# Antibody Fv variants against a ribonuclease P protein

An arginine on a loop of the target, met by three VL side chains in the starting design, marked this site on the ribonuclease P protein component from Bacillota. Nearby lay a largely nonpolar strand surface and a helix bearing basic residues. All structures and binding outcomes described here were computed, and none came from an experiment.

Target sequence: MEAANRLRKNEDFRKVYKEGNSIANKLLILYIKKNAFDYNRAGFTVSKKVGKSVIRSKVKRRMRESYRLNDSKLLQGYDLVFVARQGCNEATFQEIESALLHLIGKKKLLKK

Starting design: VH: QITLKESGPTLVKPTQTLTLTCTVSGFSLEDYNVHWIRQPPGKALEWLGVITMGGRKEYNAAFMSRLTITKDNSKNQVVLTMNNMDPVDTATYYCARREIFILALDYWGQGTLVTVSS VL: DIQMTQSPSSLSASVGDRVTITCKASQDIYNILAWYQQKPGKAPKLLIYDASIRETGVPDRFSGSGYGTDFTFTISSLQPEDIATYFCQQGAELPWTFGQGTKLEIK

Structure prediction before any mutation:
Amino acid sequence: MEAANRLRKNEDFRKVYKEGNSIANKLLILYIKKNAFDYNRAGFTVSKKVGKSVIRSKVKRRMRESYRLNDSKLLQGYDLVFVARQGCNEATFQEIESALLHLIGKKKLLKK
Amino acid sequence: QITLKESGPTLVKPTQTLTLTCTVSGFSLEDYNVHWIRQPPGKALEWLGVITMGGRKEYNAAFMSRLTITKDNSKNQVVLTMNNMDPVDTATYYCARREIFILALDYWGQGTLVTVSS
Amino acid sequence: DIQMTQSPSSLSASVGDRVTITCKASQDIYNILAWYQQKPGKAPKLLIYDASIRETGVPDRFSGSGYGTDFTFTISSLQPEDIATYFCQQGAELPWTFGQGTKLEIK
């Protein structure tokens, strides 16, 4: 995944929160905003309520890797922010990946 | 100290327009969404709508034809306007805030009773 | 719209009793359920979110459980200050919807 395909600046996250809309499931909240590019940008946030620093880093890496493994399946032109809910502290990689794909499907962001 | 307070008329005649103001303190309207909820006497709470931190609005379909929510970030105010009031709209009206990490309303105003009658 | 059915509508119990209130959703809401306390003349207060997570500062005697459509709120040992109306709220989809409320009184 190229560096241009990641949201990095706090300002960019805030734009998605401010102008996007959200959908949630068991483990994640997805905020989405149409962007002006022909590619997606993805950001990942883990609340302090999920756990201590080591746990939050692990959850964040799992979300990021889940997205990276599946980004070729996605429609393009969106800024996406995935927010981990507290249940992620005990979730397996497969559970986080399944939750991520479920939200993408509900927002109709899968190709085809 | 986080507070929300609803203000406006307590008595409205049928067909008139209700305007309620939610004044907030202890947080910025640029960082939180604000929702409006009402409770008719003896009935369940009803969600009316939300204005997001970026100013985007969503309304309950049952009320969307006569409901407007606006805000002024610099005045710390969120305004509910509801047209064509009817006696069935008699209720206590609340504003409440939501942070982006929780799917619930973490702070509520005390509410204001609005009576709609001749 | 998702309907939330709460029971009982009112409840009278003694100090020290275990109190249980239930909430049922008309469709799967996962664990996206909150519980609120509203004391007479006061603003509602968030007690529990995500079905089971206590908000900061909420006493340990308050708890919640459930997943899918069936949810339970429990006060493990009722205190005099717990006189209030309690209600649930689903946050899985808009419009957010609420249970009818349970008025709790002390004998």

Binder residues are prefixed VH or VL, and unprefixed residues belong to the target. Numbering is sequential along each chain.

Round 1. With VH R56Y and VL A92L, predicted binding improved over the starting design. In CDR-H2, VH Arg56 had only grazed Glu19, Gly20 and Asn21, whereas the tyrosine lay against Glu19 and Gly20. VL Leu92 brought CDR-L3 just within reach of Ala24, and VH Leu103 gained contact with Arg85. Added packing from either change may have helped, and both were carried into the running best.

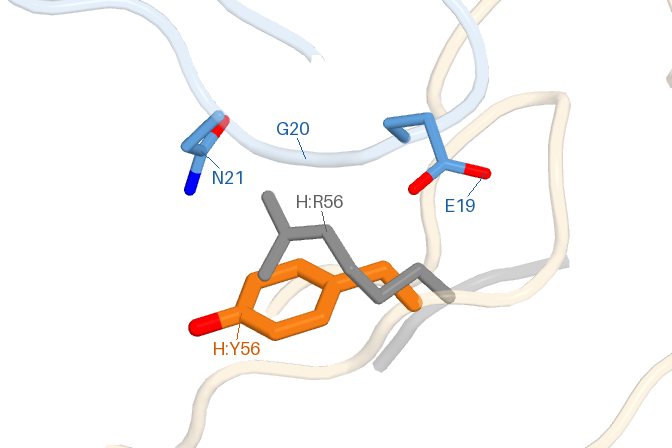
VH R56Y, with the old side chain in gray, the new one in orange, and target Glu19, Gly20 and Asn21 in blue. In every panel, a dashed line is a polar contact in that particular model; the discussion ignores those that don't recur across predictions.

Round 2. Binding after VH E30D, VH T52Y and VH E58K was predicted to be reduced. The backbone hydrogen bond from VH Glu30 in CDR-H1 to Arg14 gave way to a light touch. In CDR-H2, VH Tyr52 rested on Gly20, where threonine had made little contact, and VH Lys58 found no stable partner. The lost bond may have contributed, and the set was dropped.

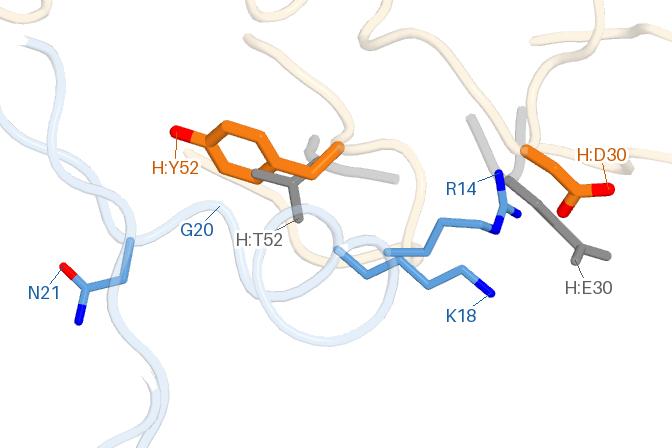
VH T52Y and VH E30D with target Arg14, Lys18, Gly20 and Asn21.

Round 3. The variant with VH M53L and VH R98N was predicted to bind far more weakly than the running best. VH Met53 in CDR-H2 had packed against Tyr17 and Lys18, while VH Arg98 in CDR-H3 had hydrogen-bonded to Ser22 and Tyr31. Asparagine probably lacked the reach for those bonds, although the variant could not be placed reliably on the target.

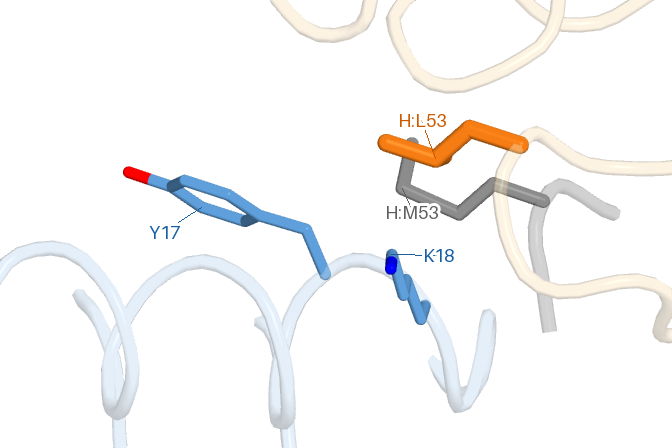
VH M53L beside target Tyr17 and Lys18.

Round 4. Modelled engagement of the target waned sharply with VH M53D and VH R98D. No dependable complex emerged. One aspartate put a charge where methionine had offered a flexible nonpolar surface, and the other removed arginine's hydrogen-bond donors. Either could have accounted for the decline.

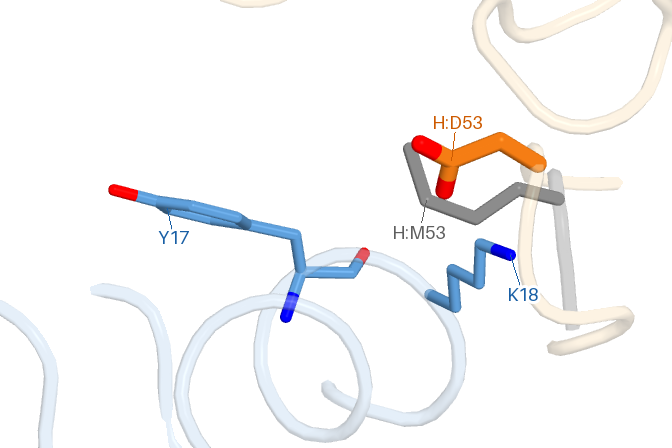
VH M53D beside target Tyr17 and Lys18.

Round 5. With VL L92G, predicted binding suffered. Glycine gave up the leucine's glancing contact with Ala24, and VH Leu103 no longer met Arg85. This suggested that a side chain here was useful despite its marginal contact, perhaps because it steadied CDR-L3 and its neighbours.

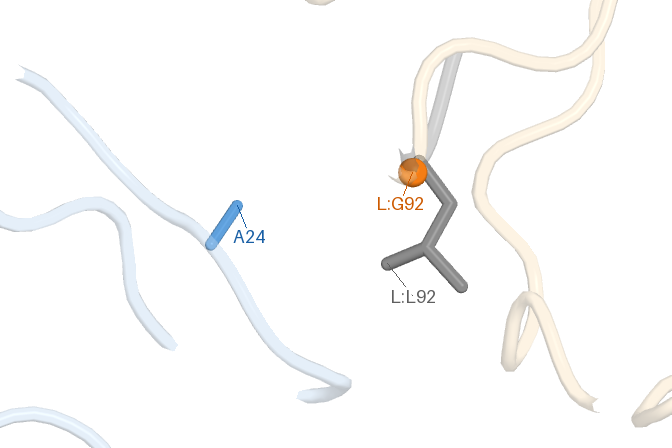
VL L92G near target Ala24.

Round 6. Computed binding after VH R98S was greatly reduced, and the binding geometry became uncertain. Serine was presumably too short to replace the arginine's hydrogen bonds to Ser22 and Tyr31. Because this change stood alone, loss of the arginine could have sufficed to explain rounds 3 and 4, leaving the importance of VH Met53 unresolved.

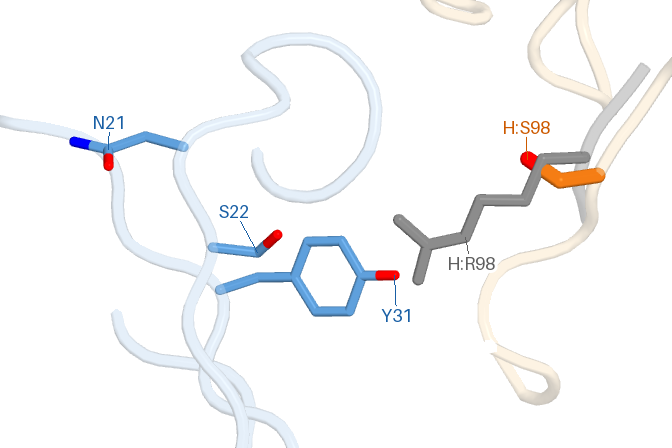
VH R98S with target Asn21, Ser22 and Tyr31.

Round 7. The variant with VH L103R and VL T56V had weaker predicted binding than the running best, and its contacts could not be assigned. VH Leu103 in CDR-H3 had nestled among Ala24, Ile29 and Arg85, whereas VL Thr56 in CDR-L2 had made no lasting contact. The likelier cause was therefore the arginine, a cation introduced beside nonpolar groups and another cation.

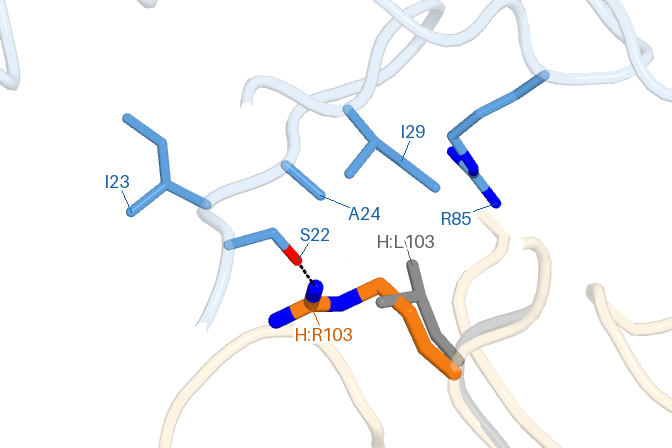
VH L103R among target Ser22, Ile23, Ala24, Ile29 and Arg85.

Round 8. Predicted engagement fell steeply with VL N31Y and VL Y49A. VL Asn31 in CDR-L1 had hydrogen-bonded to Arg85, and the framework residue VL Tyr49 had both bonded to and leaned on Lys49. Crowding at the first site and lost contact at the second were both plausible, but no trustworthy structure was available to distinguish them.

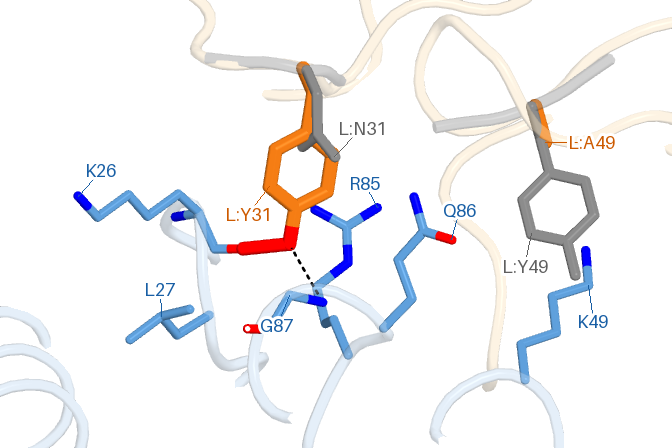
VL N31Y and VL Y49A with target residues including Lys26, Lys49, Arg85 and Gln86.

Round 9. With VH Y56R, VH R98N and VH F101H, predicted binding suffered heavily, and the Fv had no well-defined placement. The set undid the round 1 tyrosine and again removed VH Arg98. It also put a more polar ring where VH Phe101 in CDR-H3 had covered Thr45, Ser47 and Val83, though the histidine's own cost could not be separated.

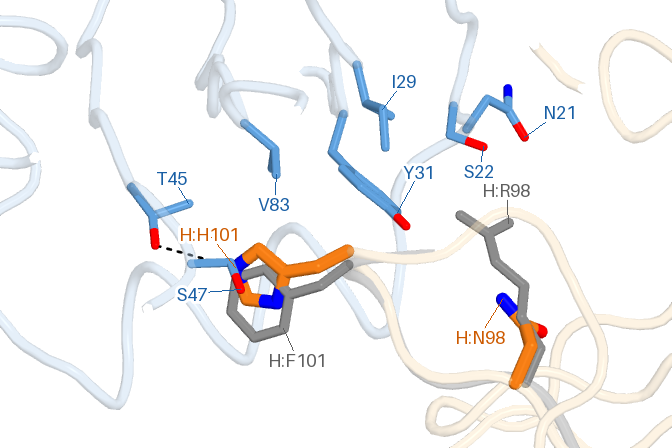
VH F101H and VH R98N with target residues including Ser22, Tyr31, Thr45, Ser47 and Val83.

Round 10. Binding after VH G54E and VL L94F was computed to be much reduced. VH Gly54 in CDR-H2 had merely brushed Lys18, as VL Leu94 in CDR-L3 had brushed Asn21. These faint contacts did not explain so large a loss, and the variant gave no reliable model.

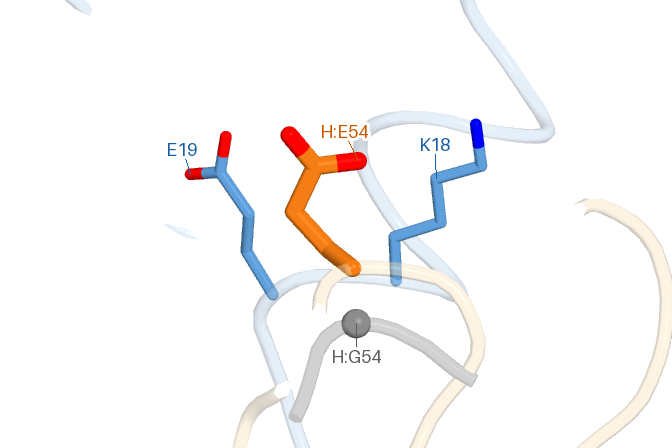
VH G54E near target Lys18 and Glu19.

Round 11. The variant with VH E30Y and VL D50W was expected to bind far more weakly than the running best, and its orientation was unresolved. VL Asp50 in CDR-L2 had formed a salt bridge with Arg85, which a bulky neutral indole could not reproduce. VH Glu30 had bonded to Arg14 through its backbone, so the VL change was the stronger suspect.

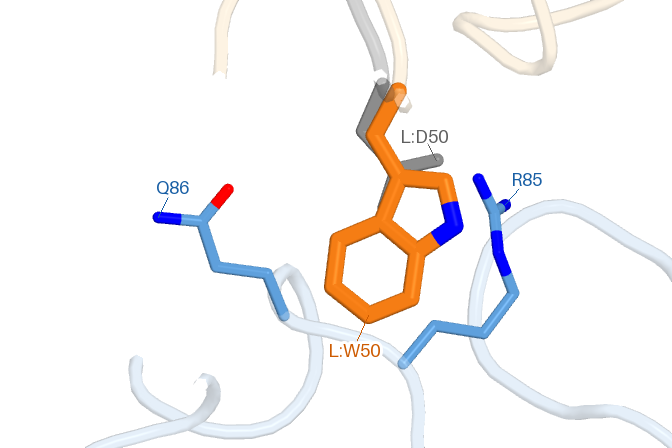
VL D50W beside target Arg85 and Gln86.

Round 12. Modelled engagement waned markedly with VH G54S alone, leaving no credible arrangement of the complex. The glycine had scarcely met Lys18, yet even a small side chain was poorly tolerated. Together with round 10, this suggested that the loop needed glycine's backbone freedom or had no room for anything larger.

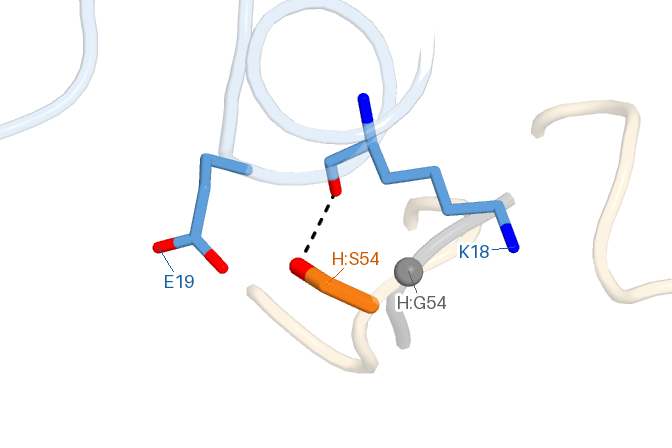
VH G54S near target Lys18 and Glu19.

Round 13. With VH E58K, predicted binding improved greatly, and the variant became the running best. The glutamate had only skimmed Asn21, whereas lysine donated a hydrogen bond to the backbone of Gly20. VH Gly54 also gained a backbone-to-backbone bond with Lys18, VH Phe101 reached Tyr17 and VH Ile102 met Lys49, although VH Leu103 left Arg85. A long donor side chain may thus have seated CDR-H2 more closely. The same lysine had made no steady contact in round 2, where its companion changes apparently masked the benefit.

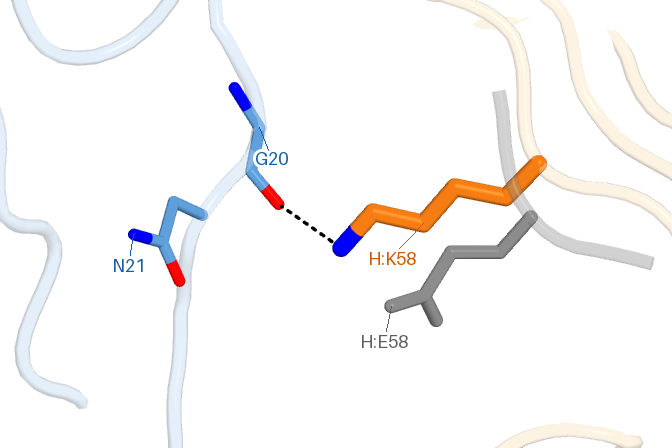
VH E58K beside target Gly20 and Asn21.

Round 14. Predicted binding after VH G54V, VH E99N and VL Y30W was severely reduced, and the new contacts were indeterminate. VH Gly54 had bonded to the Lys18 backbone, VH Glu99 in CDR-H3 had paired with the charge of Lys49, and VL Tyr30 in CDR-L1 had lain on Asn25 and Lys26. Given round 12, losing the glycine may have been enough, so little could be inferred about the other two changes.

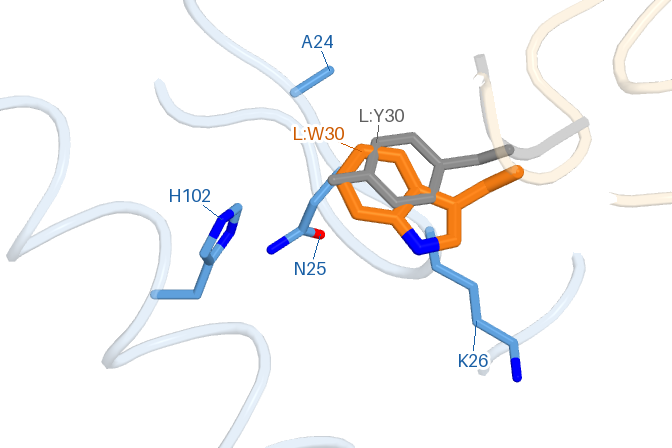
VL Y30W with target Ala24, Asn25, Lys26 and His102.

Round 15. The variant with VH L103Y and VL I32W had far weaker computed binding than the running best. VH Tyr103 kept the leucine's contact with Ile29 and added a hydrogen bond to Ser22. In CDR-L1, VL Trp32 spread over Ala24 and Ile29 as well as the isoleucine's partner, Arg85. Meanwhile, Lys49 gained a hydrogen bond with VL Tyr49 but lost its packing with VH Ile102 and its salt bridge with VL Glu55. The two large rings may have strained the overall fit even as they added local contacts.

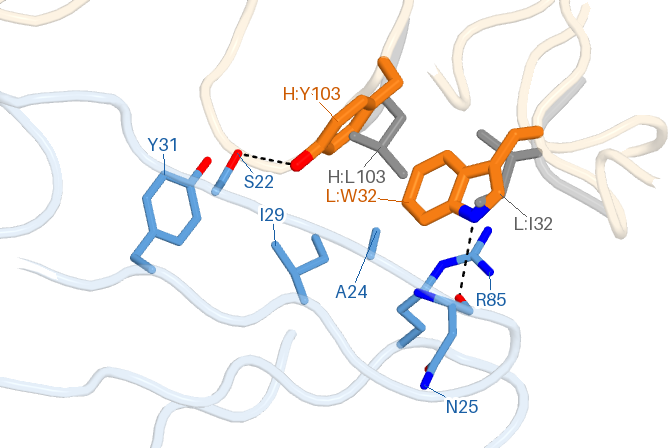
VL I32W and VH L103Y with target residues including Ser22, Ala24, Ile29 and Arg85.

Round 16. Predicted engagement intensified with VH I100V, VH F101L and VH I102D, and all three CDR-H3 changes were carried forward. VH Val100 preserved the packing on Tyr17 and the backbone bond to Tyr31. VH Leu101 kept Thr45 and Val83 while exchanging Tyr17 for Ser47. VH Asp102 replaced a nonpolar contact with Lys49 by a salt bridge, as VL Glu55 lost its own bridge to that lysine. Elsewhere, VH Met53 reached Arg14 and VH Leu103 returned to Arg85. The new charge pair was a plausible contributor, but no variant isolated it.

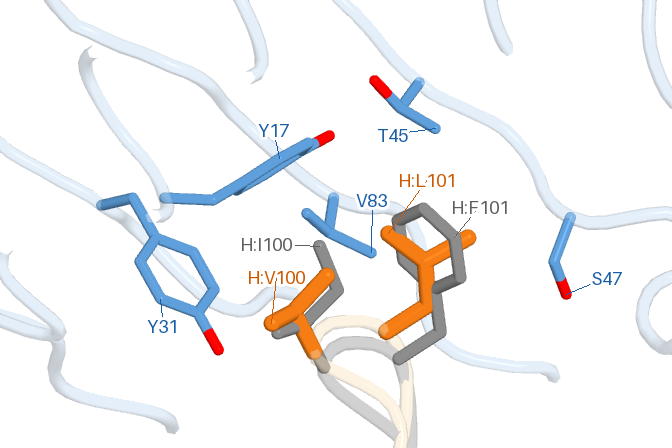
VH F101L and VH I100V with target Tyr17, Tyr31, Thr45, Ser47 and Val83.

Round 17. With VH L101N, predicted binding suffered badly, and the leucine was retained. Asparagine still touched Val83 but relinquished Thr45 and Ser47, and the backbone bond between VH Gly54 and Lys18 disappeared. Since asparagine is close to leucine in size, polarity was the probable cause. This patch had accommodated both phenylalanine and leucine and appeared to prefer a hydrophobic cover.

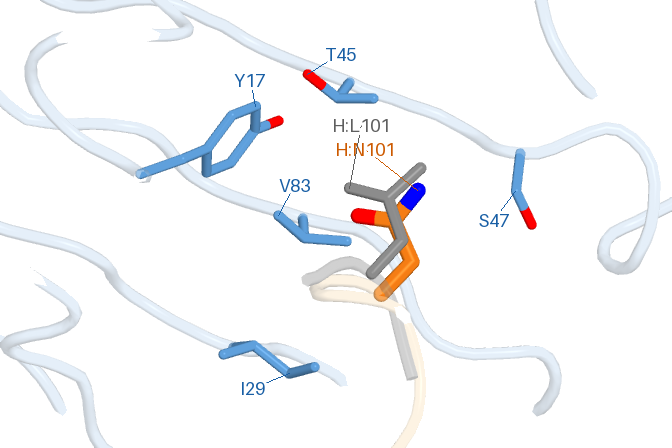
VH L101N with target Tyr17, Ile29, Thr45, Ser47 and Val83.

The best design overall was that of round 16, which combined VH R56Y, VH E58K, VH I100V, VH F101L, VH I102D and VL A92L. Its interface was modelled with confidence, and its predicted binding was far better than that of the starting design.

Final design: VH: QITLKESGPTLVKPTQTLTLTCTVSGFSLEDYNVHWIRQPPGKALEWLGVITMGGYKKYNAAFMSRLTITKDNSKNQVVLTMNNMDPVDTATYYCARREVLDLALDYWGQGTLVTVSS VL: DIQMTQSPSSLSASVGDRVTITCKASQDIYNILAWYQQKPGKAPKLLIYDASIRETGVPDRFSGSGYGTDFTFTISSLQPEDIATYFCQQGLELPWTFGQGTKLEIK

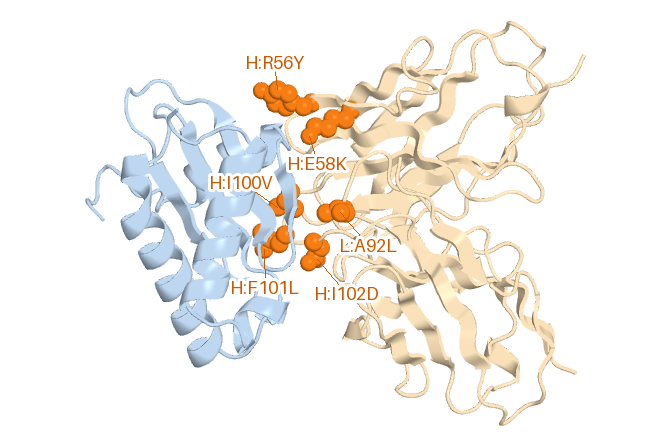
The final complex, with the target in pale blue, the binder in pale orange, and side chains that differ from the start as orange spheres.

Against this target, the predictions favored a CDR-H3 with a long hydrogen-bond donor, VH Arg98, directed at Tyr31, and a hydrophobic residue at VH 101 over Thr45, Ser47 and Val83. In CDR-H2, they favored VH Gly54 against the Lys18 backbone and VH Lys58 reaching the Gly20 backbone. These preferences, and that for leucine over glycine at VL 92, rested on single changes.

Combined changes gave less direct support to aliphatic side chains at VH 100 and VH 103, facing Tyr17 and Ile29, and to tyrosine at VH 56 beside Glu19. They also pointed to acidic partners for the basic residues, VH Asp102 for Lys49 and VL Asp50 for Arg85. The predictions disfavored shortening VH Arg98, adding a side chain at VH 54 and making VH 101 polar, along with the combinations that placed a cation or bulky aromatic rings around Arg85.